Target, an SRPBCC domain-containing protein from Flavobacterium: MNHLPIKIDKDYTNRQISIISEFNAPKDKIWNAFTNPEITDKWWAPKPYQAITKKANFKDGGQWLYYMLSPEGEKHWCFAEFKNIRPMESYEASDAFCDENGKVNTDFPRMNWTNSFHEENGITKVTNEIIFSQEEDMKQILEMGFEEGYSAGLNQLNDLLNQ

Starting design, a 90-residue minibinder: EEKVESLRDLAGFFYRIRRRTRRALRASTDPAERARLEALLRRLARFKFPSHGGGAPKQVVSPDGEPLDPAEVAAILREIDRELRAILGE

Here is the predicted structure of the unmutated complex.
């Protein structure tokens, strides 16, 4: 079993969370796992939640609308809006909690992701840079358990890759 | 049918009240008003809504991690919201 190195840095001054993970897999496989909802649905939501995509269009200005299904059957809707896609290198995503029609829920923070992919010696390094408009939004997402949840998701991806 | 309120809705209500209270406190210059707003923030600090990474919160807990009854928390939040609205003249 391969261990997944994950490093998380929190910079409250710049309202930024930085996550570096290193997968023992080719970059095209990791890129596909982040950008193809058939794969992303399998790992994105930490157990016991399940990610279920309603619609996805991975292109500049495209949207990924999905929900996390609780074991009790509750649907927790989210979307991401993509821009500045550089295939196999990087993309930006602006996410939000929302309703099933994509209407933003302003009681919850939005996260502005830049995801970068770099392969060296058969190892793909993924860098997630997450920027918040307000320091309070960053604190709120951390209070909600983001570090533990996203780390669990990344470990689920690692397990999926080692099948 | 199940109860109307979900933990996601309860957490959203909590975060909205806390954010509004903090904003009101930053804007307030009246010591009596500030004391009331600080008291509301102390009551709000008794609740946490841990989640699973971007999903809705699974439970509401005390700062020590002890589970709390969502219905009791909702009643307290409604009481806090009423006082906040009175302070703000709403």
């Amino acid at each position: 079993m391969n261990h997944l190195p994950i490093k998380i840095d929190k910079d409250y001054t710049n309202r930024q969370i930085s996550i570096i993970s290193e997968f023992n897999a080719p970059k095209d496989k990791i890129w596909n796992a982040f950008t193809n909802p058939e794969i992303t649905d399998k790992w994105w939501a930490p157990k016991p939640y399940q990610a279920i995509t309603k619609k996805a269009n991975f292109k500049d200005g495209g949207q990924w609308l999905y929900y996390m299904l609780s074991p009790e059957g509750e649907k927790h809707w989210c979307f991401a809006e993509f821009k500045n896609i550089r295939p196999m290198e990087s993309y930006e995503a602006s996410d939000a909690f929302c309703d099933e029609n994509g209407k933003v829920n302003t009681d919850f923070p939005r996260m502005n992701w830049t995801n970068s992919f770099h392969e060296e010696n058969g190892i793909t390094k993924v860098t997630n840079e997450i920027i918040f408009s307000q320091e309070e939004d960053m604190k709120q997402i951390l209070e909600m358990g983001f570090e533990e949840g996203y780390s669990a998701g990344l470990n689920q991806l690692n397990d999926l890759l080692n099948q | 049918e199940e109860k109307v309120e979900s933990l996601r809705d309860l957490a959203g209500f909590f975060y909205r009240i806390r954010r509004r209270t903090r904003r009101a406190l930053r804007a307030s210059t009246d010591p009596a008003e500030r004391a009331r707003l600080e008291a509301l923030l102390r009551r709000l600090a008794r609740f946490k809504f841990p989640s699973h990474g971007g999903g809705a919160p699974k439970q509401v807990v005390s700062p020590d991690g002890e589970p709390l009854d969502p219905a009791e928390v909702a009643a307290i939040l409604r009481e806090i919201d009423r006082e906040l609205r009175a302070i703000l003249g709403e």

The target site combines a hydrophobic patch (F97, F108, I141, M144, F146) with acidic residues (D107, E136, E143) and the rings of Y49 and H76. The binder meets it with its first helix and two strands joined by a loop. Every structure described here, and every gain, loss or neutral effect, is computed rather than measured.

## Variant 1: S6T

Binder loop residue S6 only grazes target E74. Would you expect S6T to destabilise the complex?

Result: No, predicted stability stays about the same. T6 makes no lasting contact, which suggests its extra methyl group has little to do. Binder H52 picks up contacts with target K47 and P48, but the parent sequence stays unchanged.

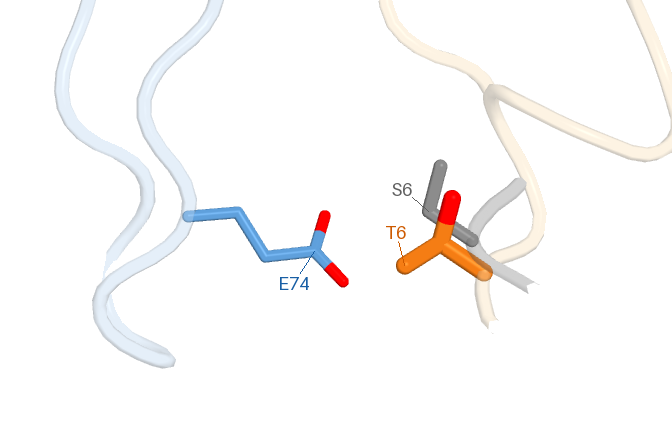
S6T near target E74, with the old side chain gray, the new one orange and target residues blue. Throughout, dashed lines are the polar contacts of just the one model drawn; the text follows the consensus of the predictions, so the two can differ.

## Variant 2: H52V/G54P

Binder H52, in the first strand, brushes target P46 and G149, while loop residue G54 brushes target M68 and F97. Is H52V/G54P a worse binder than the parent sequence?

Result: No, it is predicted to bind better, and becomes the parent sequence. V52 rests against target Y49, and P54 against target F97, I141 and F146. The added hydrophobic contact probably outweighs a lost salt bridge between binder R22 and target E136, though neither mutation can be credited alone.

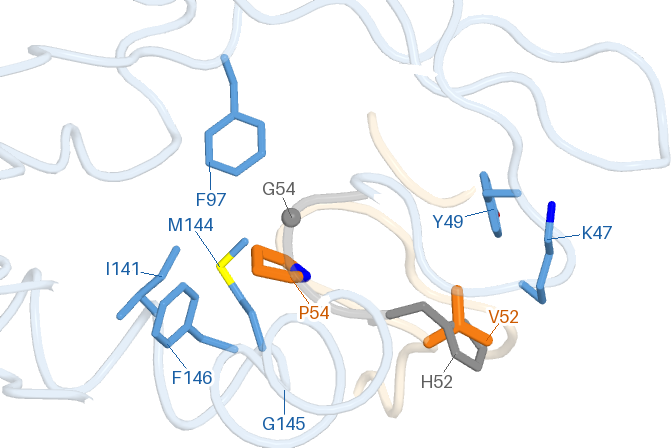
H52V/G54P with target Y49, F97, I141 and F146.

## Variant 3: Y15F/R18Q

On the binder's first helix, Y15 lies against target Q140 and M144, and R18 forms a salt bridge with target E143. Does Y15F/R18Q make a better or a worse binder?

Result: A far worse binder, by prediction, with no reliable bound structure. Phenylalanine keeps the aromatic ring, whereas glutamine removes the charge, so the salt bridge is the likelier loss, although the mutations are not separated here.

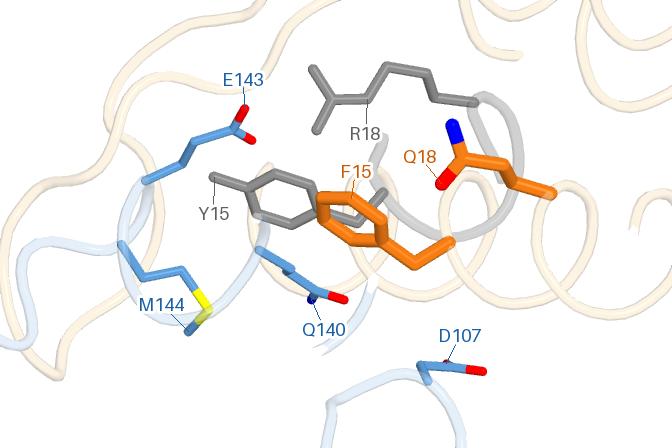
Y15F/R18Q with target Q140, E143 and M144.

## Variant 4: S6N/Y15N

Binder S6 skims target E74, and the Y15 ring covers target Q140 and M144. What happens to affinity with S6N/Y15N?

Result: Predicted affinity falls sharply, and the binder's placement becomes uncertain. Since position 6 makes so little contact, trading the large ring at 15 for a short polar amide is the more plausible cause.

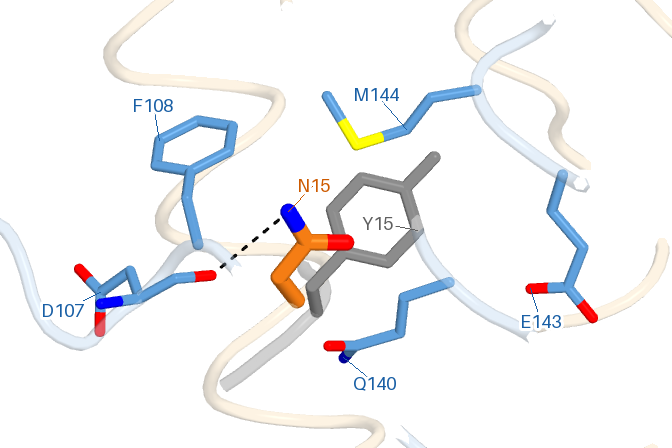
Y15N with target F108, Q140 and M144.

## Variant 5: R19L

In the parent sequence, helix residue R19 leans on target E136 and hydrogen-bonds to target Q140. Would you expect R19L to destabilise the complex?

Result: Yes, the complex is predicted to be much less stable, and no dependable arrangement emerges. Leucine offers neither charge nor side-chain hydrogen bonds, so it probably suits this polar, acidic surface poorly.

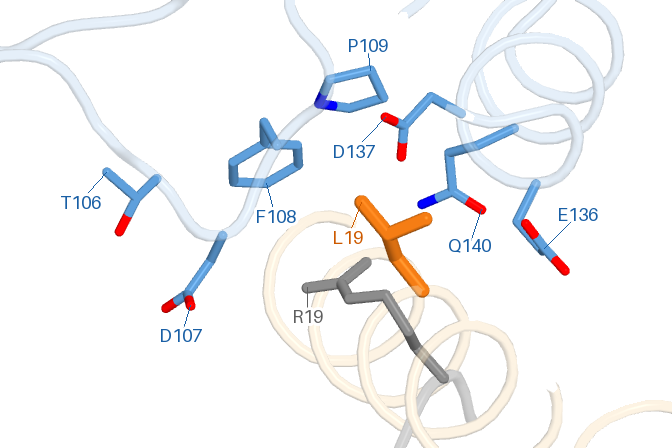
R19L with target D107, E136, D137 and Q140.

## Variant 6: G12V/G55N

Binder helix residue G12 lightly touches target D107 and F108, as loop residue G55 does target H76, F97 and M144. Does G12V/G55N bind worse than the parent sequence?

Result: No, modelled binding is about the same, and neither mutation is kept. V12 meets target F108, while N55 hydrogen-bonds to target H76 and lies against target H76 and F97. Binder R8 loses its contact with target F108, which may offset these additions.

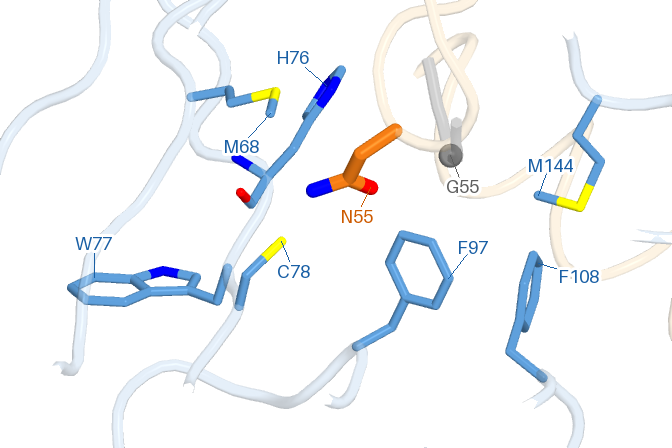
G55N with target H76, F97 and M144.

## Variant 7: R18Y

Binder R18 pairs its positive charge with target E143. Does R18Y make the binder better or worse?

Result: Much worse in the prediction, with no trustworthy placement on the target. Tyrosine cannot form the salt bridge, so this single mutation suggests that the charge pair matters, although the ring may also fit badly.

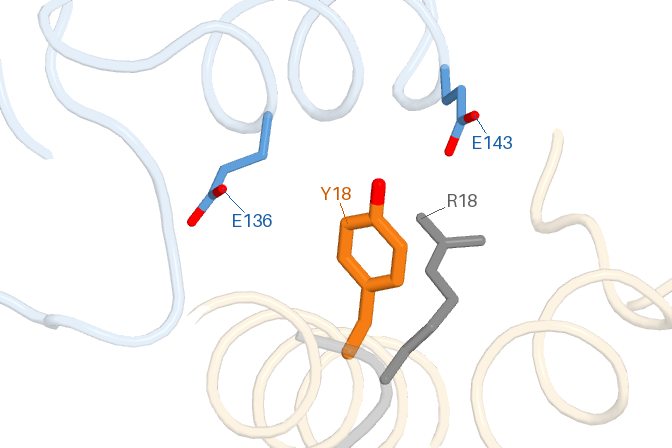
R18Y with target E136 and E143.

## Variant 8: E5L/R18Y

Binder loop residue E5 has no persistent target contact, while R18 bridges to target E143. How does affinity respond to E5L/R18Y?

Result: Computed affinity drops steeply, and the bound structure is again unresolved. R18Y alone is enough for such a loss, and leucine at position 5 shows no sign of compensating.

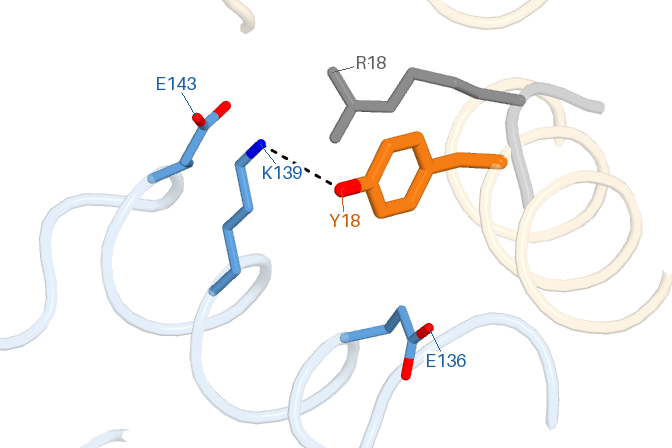
R18Y with target E136, K139 and E143.

## Variant 9: Y15I/R26K

Binder Y15 sits against target Q140 and M144; further along the helix, R26 just reaches target E136. Would you expect Y15I/R26K to destabilise the complex?

Result: Yes, a large destabilisation is predicted, leaving no reliable contacts to inspect. R26K preserves the charge at a marginal position, so suspicion falls on isoleucine, which is hydrophobic but lacks a ring's reach and flat face.

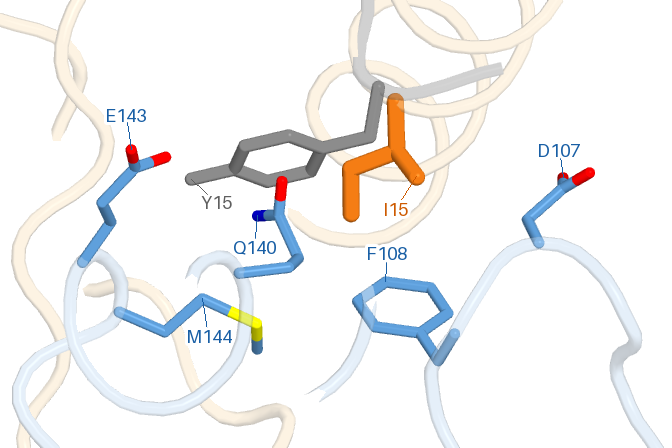
Y15I with target F108, Q140 and M144.

## Variant 10: Y15N/P57W

Binder Y15 contacts target Q140 and M144, and P57, in the second strand, grazes target Y49. Is Y15N/P57W a worse binder than the parent sequence?

Result: Yes, it is predicted to bind worse. The binder shifts: N15 hydrogen-bonds to the backbone of target D107, W57 settles on target F108 and M144, and R22 meets target E136. Tryptophan may partly replace the missing ring on the hydrophobic patch.

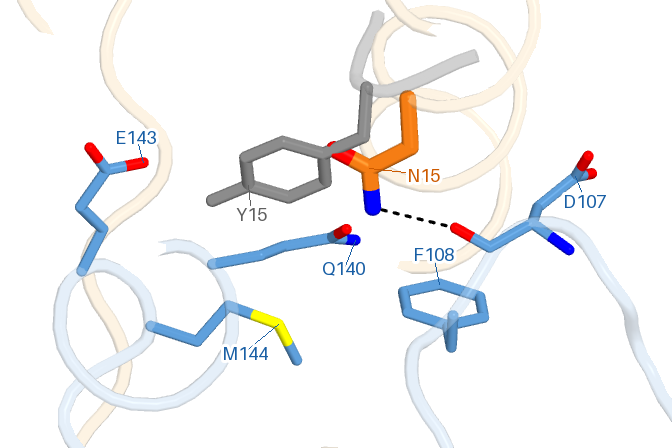
Y15N with target D107, F108 and M144.

## Variant 11: Y15S/S51R

Binder Y15 rests on target Q140 and M144, while S51, in the first strand, hydrogen-bonds to that methionine's backbone. Does Y15S/S51R give a better or a worse binder?

Result: A far worse predicted binder, with no convincing bound arrangement. Removing the ring and placing a charge beside hydrophobic target M144 could each be costly, and their effects cannot be separated.

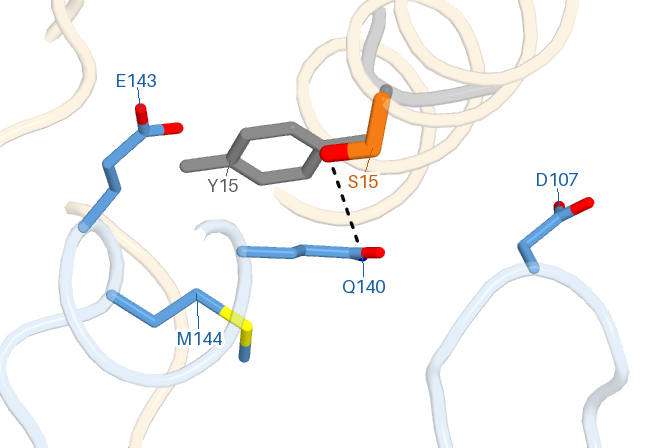
Y15S with target Q140, E143 and M144.

## Variant 12: S51F

Binder S51 offers its small polar side chain to the backbone of target M144. What happens to affinity when S51F is introduced?

Result: Predicted affinity rises, and S51F joins the parent sequence. F51 presses against target F108 and M144 and forms a backbone-to-backbone hydrogen bond with the latter. Binder Y15 also gains contact with target F108. The benefit probably comes from covering more hydrophobic surface.

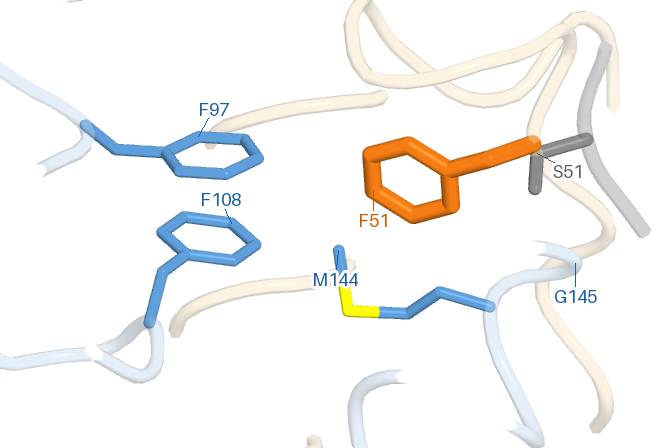
S51F with target F97, F108 and M144.

## Variant 13: V52S/A56F

On the binder's strands, V52 contacts target Y49 and A56 contacts target H76. Would you expect V52S/A56F to destabilise the complex?

Result: Yes, modelled stability falls. F56 reaches target F97 as well as H76, but S52 hardly touches target Y49. Binder F51 also loses its contact with target F108 and its backbone bond to target M144. These losses plausibly outweigh the new ring's contribution.

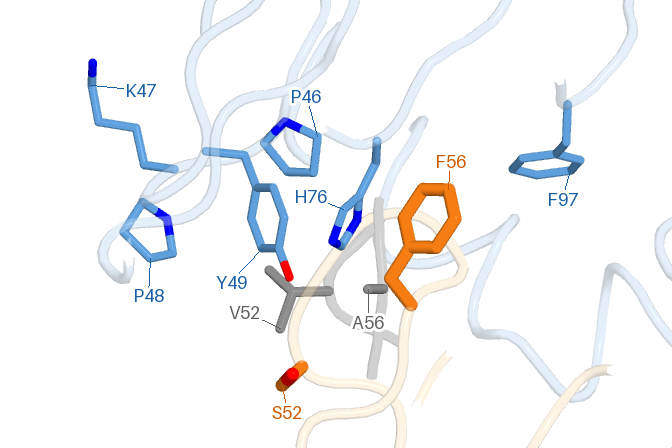
V52S/A56F with target Y49, H76 and F97.

## Variant 14: Y15F/P50V

Binder Y15 now lies against target F108, Q140 and M144, while P50, in the first strand, skims target M144. Does Y15F/P50V bind worse than the parent sequence?

Result: No, it is predicted to bind far better, and both mutations are carried forward. F15 keeps the ring's contacts and adds target E143; V50 has no lasting contact. Binder L7 gains a backbone hydrogen bond to target E74, and P54 trades target M68 for I141 and G145. Binder F51 loses target F108 and its backbone bond to target M144.

Replacing proline may let the strand settle differently, but the contacts do not clearly explain so large a gain or assign it to either mutation. The result does point to R18Q as the problem in variant 3.

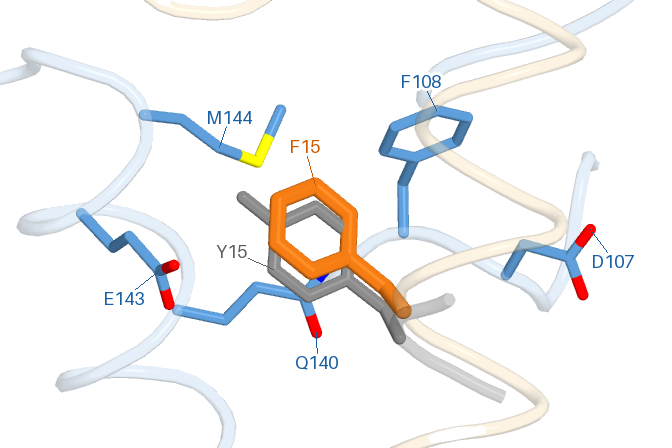
Y15F with target F108, Q140, E143 and M144.

## Variant 15: F51Y/P54L

Binder F51 touches target M144, and P54 nestles against target I141, M144, G145 and F146. Does F51Y/P54L make a better or a worse binder?

Result: A much worse binder is predicted. Y51 still meets target M144, but L54 contacts target P46, M68, F146, G149 and Y150. Binder L7 and G55 lose backbone hydrogen bonds to target E74 and H76, and F15 loses target F108. Proline may have been shaping the loop, though the added hydroxyl at 51 could also contribute.

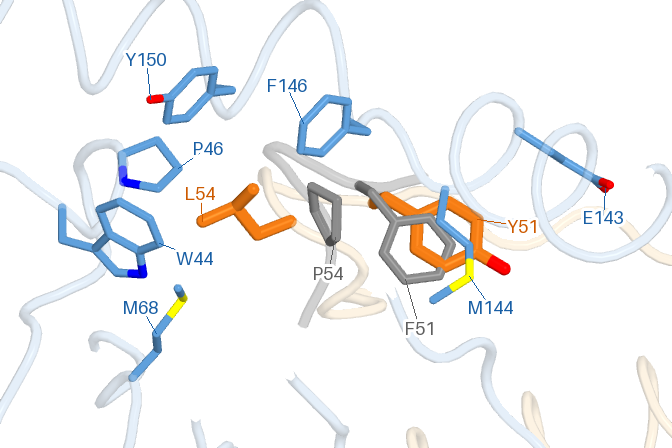
F51Y/P54L with target P46, M68, M144, F146 and Y150.

## Variant 16: R8L/A11L

Binder helix residue R8 lies across target H76, F97 and F108 and hydrogen-bonds to the target backbone at W77 and C98. Binder A11 grazes target F108. What does R8L/A11L do to affinity?

Result: Predicted affinity holds about steady, and the parent sequence stays. Both leucines contact target F108, and L8 retains target H76. Their hydrophobic contact may balance the loss of the arginine's hydrogen bonds and of a salt bridge from binder R23 to target E136.

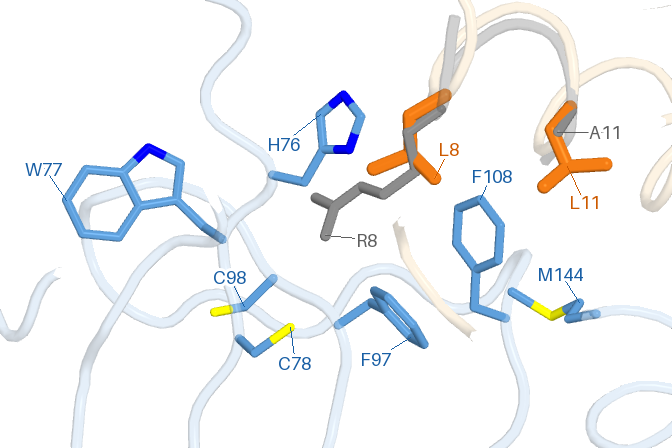
R8L/A11L with target H76, W77, F97, C98 and F108.

## The final design

The best design is variant 14, which carries Y15F/P50V/S51F/H52V/G54P and is predicted to bind far better than the start, with a confidently modelled interface.

Final sequence: EEKVESLRDLAGFFFRIRRRTRRALRASTDPAERARLEALLRRLARFKFVFVGPGAPKQVVSPDGEPLDPAEVAAILREIDRELRAILGE

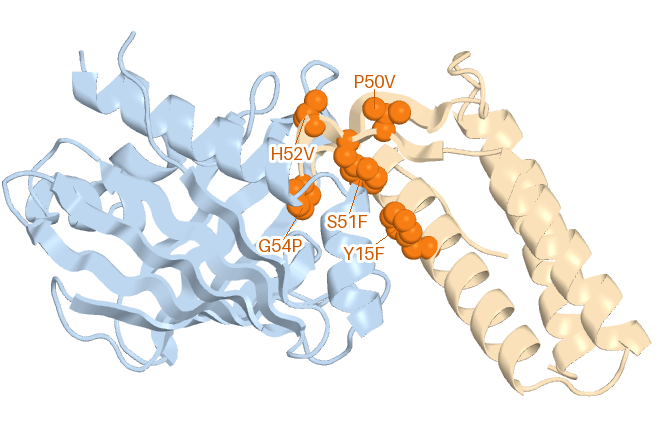
The final complex, with the target pale blue, the binder pale orange and side chains that differ from the start as orange spheres.

## What does this target want from a binder?

On the binder's first helix, the predictions favor an aromatic ring at 15 against target F108, Q140 and M144, and arginines at 18 and 19 facing target E143 and E136. Every variant that removes that ring or either arginine fares worse. Position 8 appears more tolerant, accepting leucine alongside A11L.

On the strands and loop, they favor phenylalanine at 51 against target M144, valine at 52 against target Y49, and proline at 54 against target I141 and F146. Valine at 50 is favored together with F15, despite making no steady contact. The pairs V52S/A56F and F51Y/P54L are best avoided: in these models, a larger side chain can gain contacts of its own while the interface loses packing and backbone hydrogen bonds elsewhere.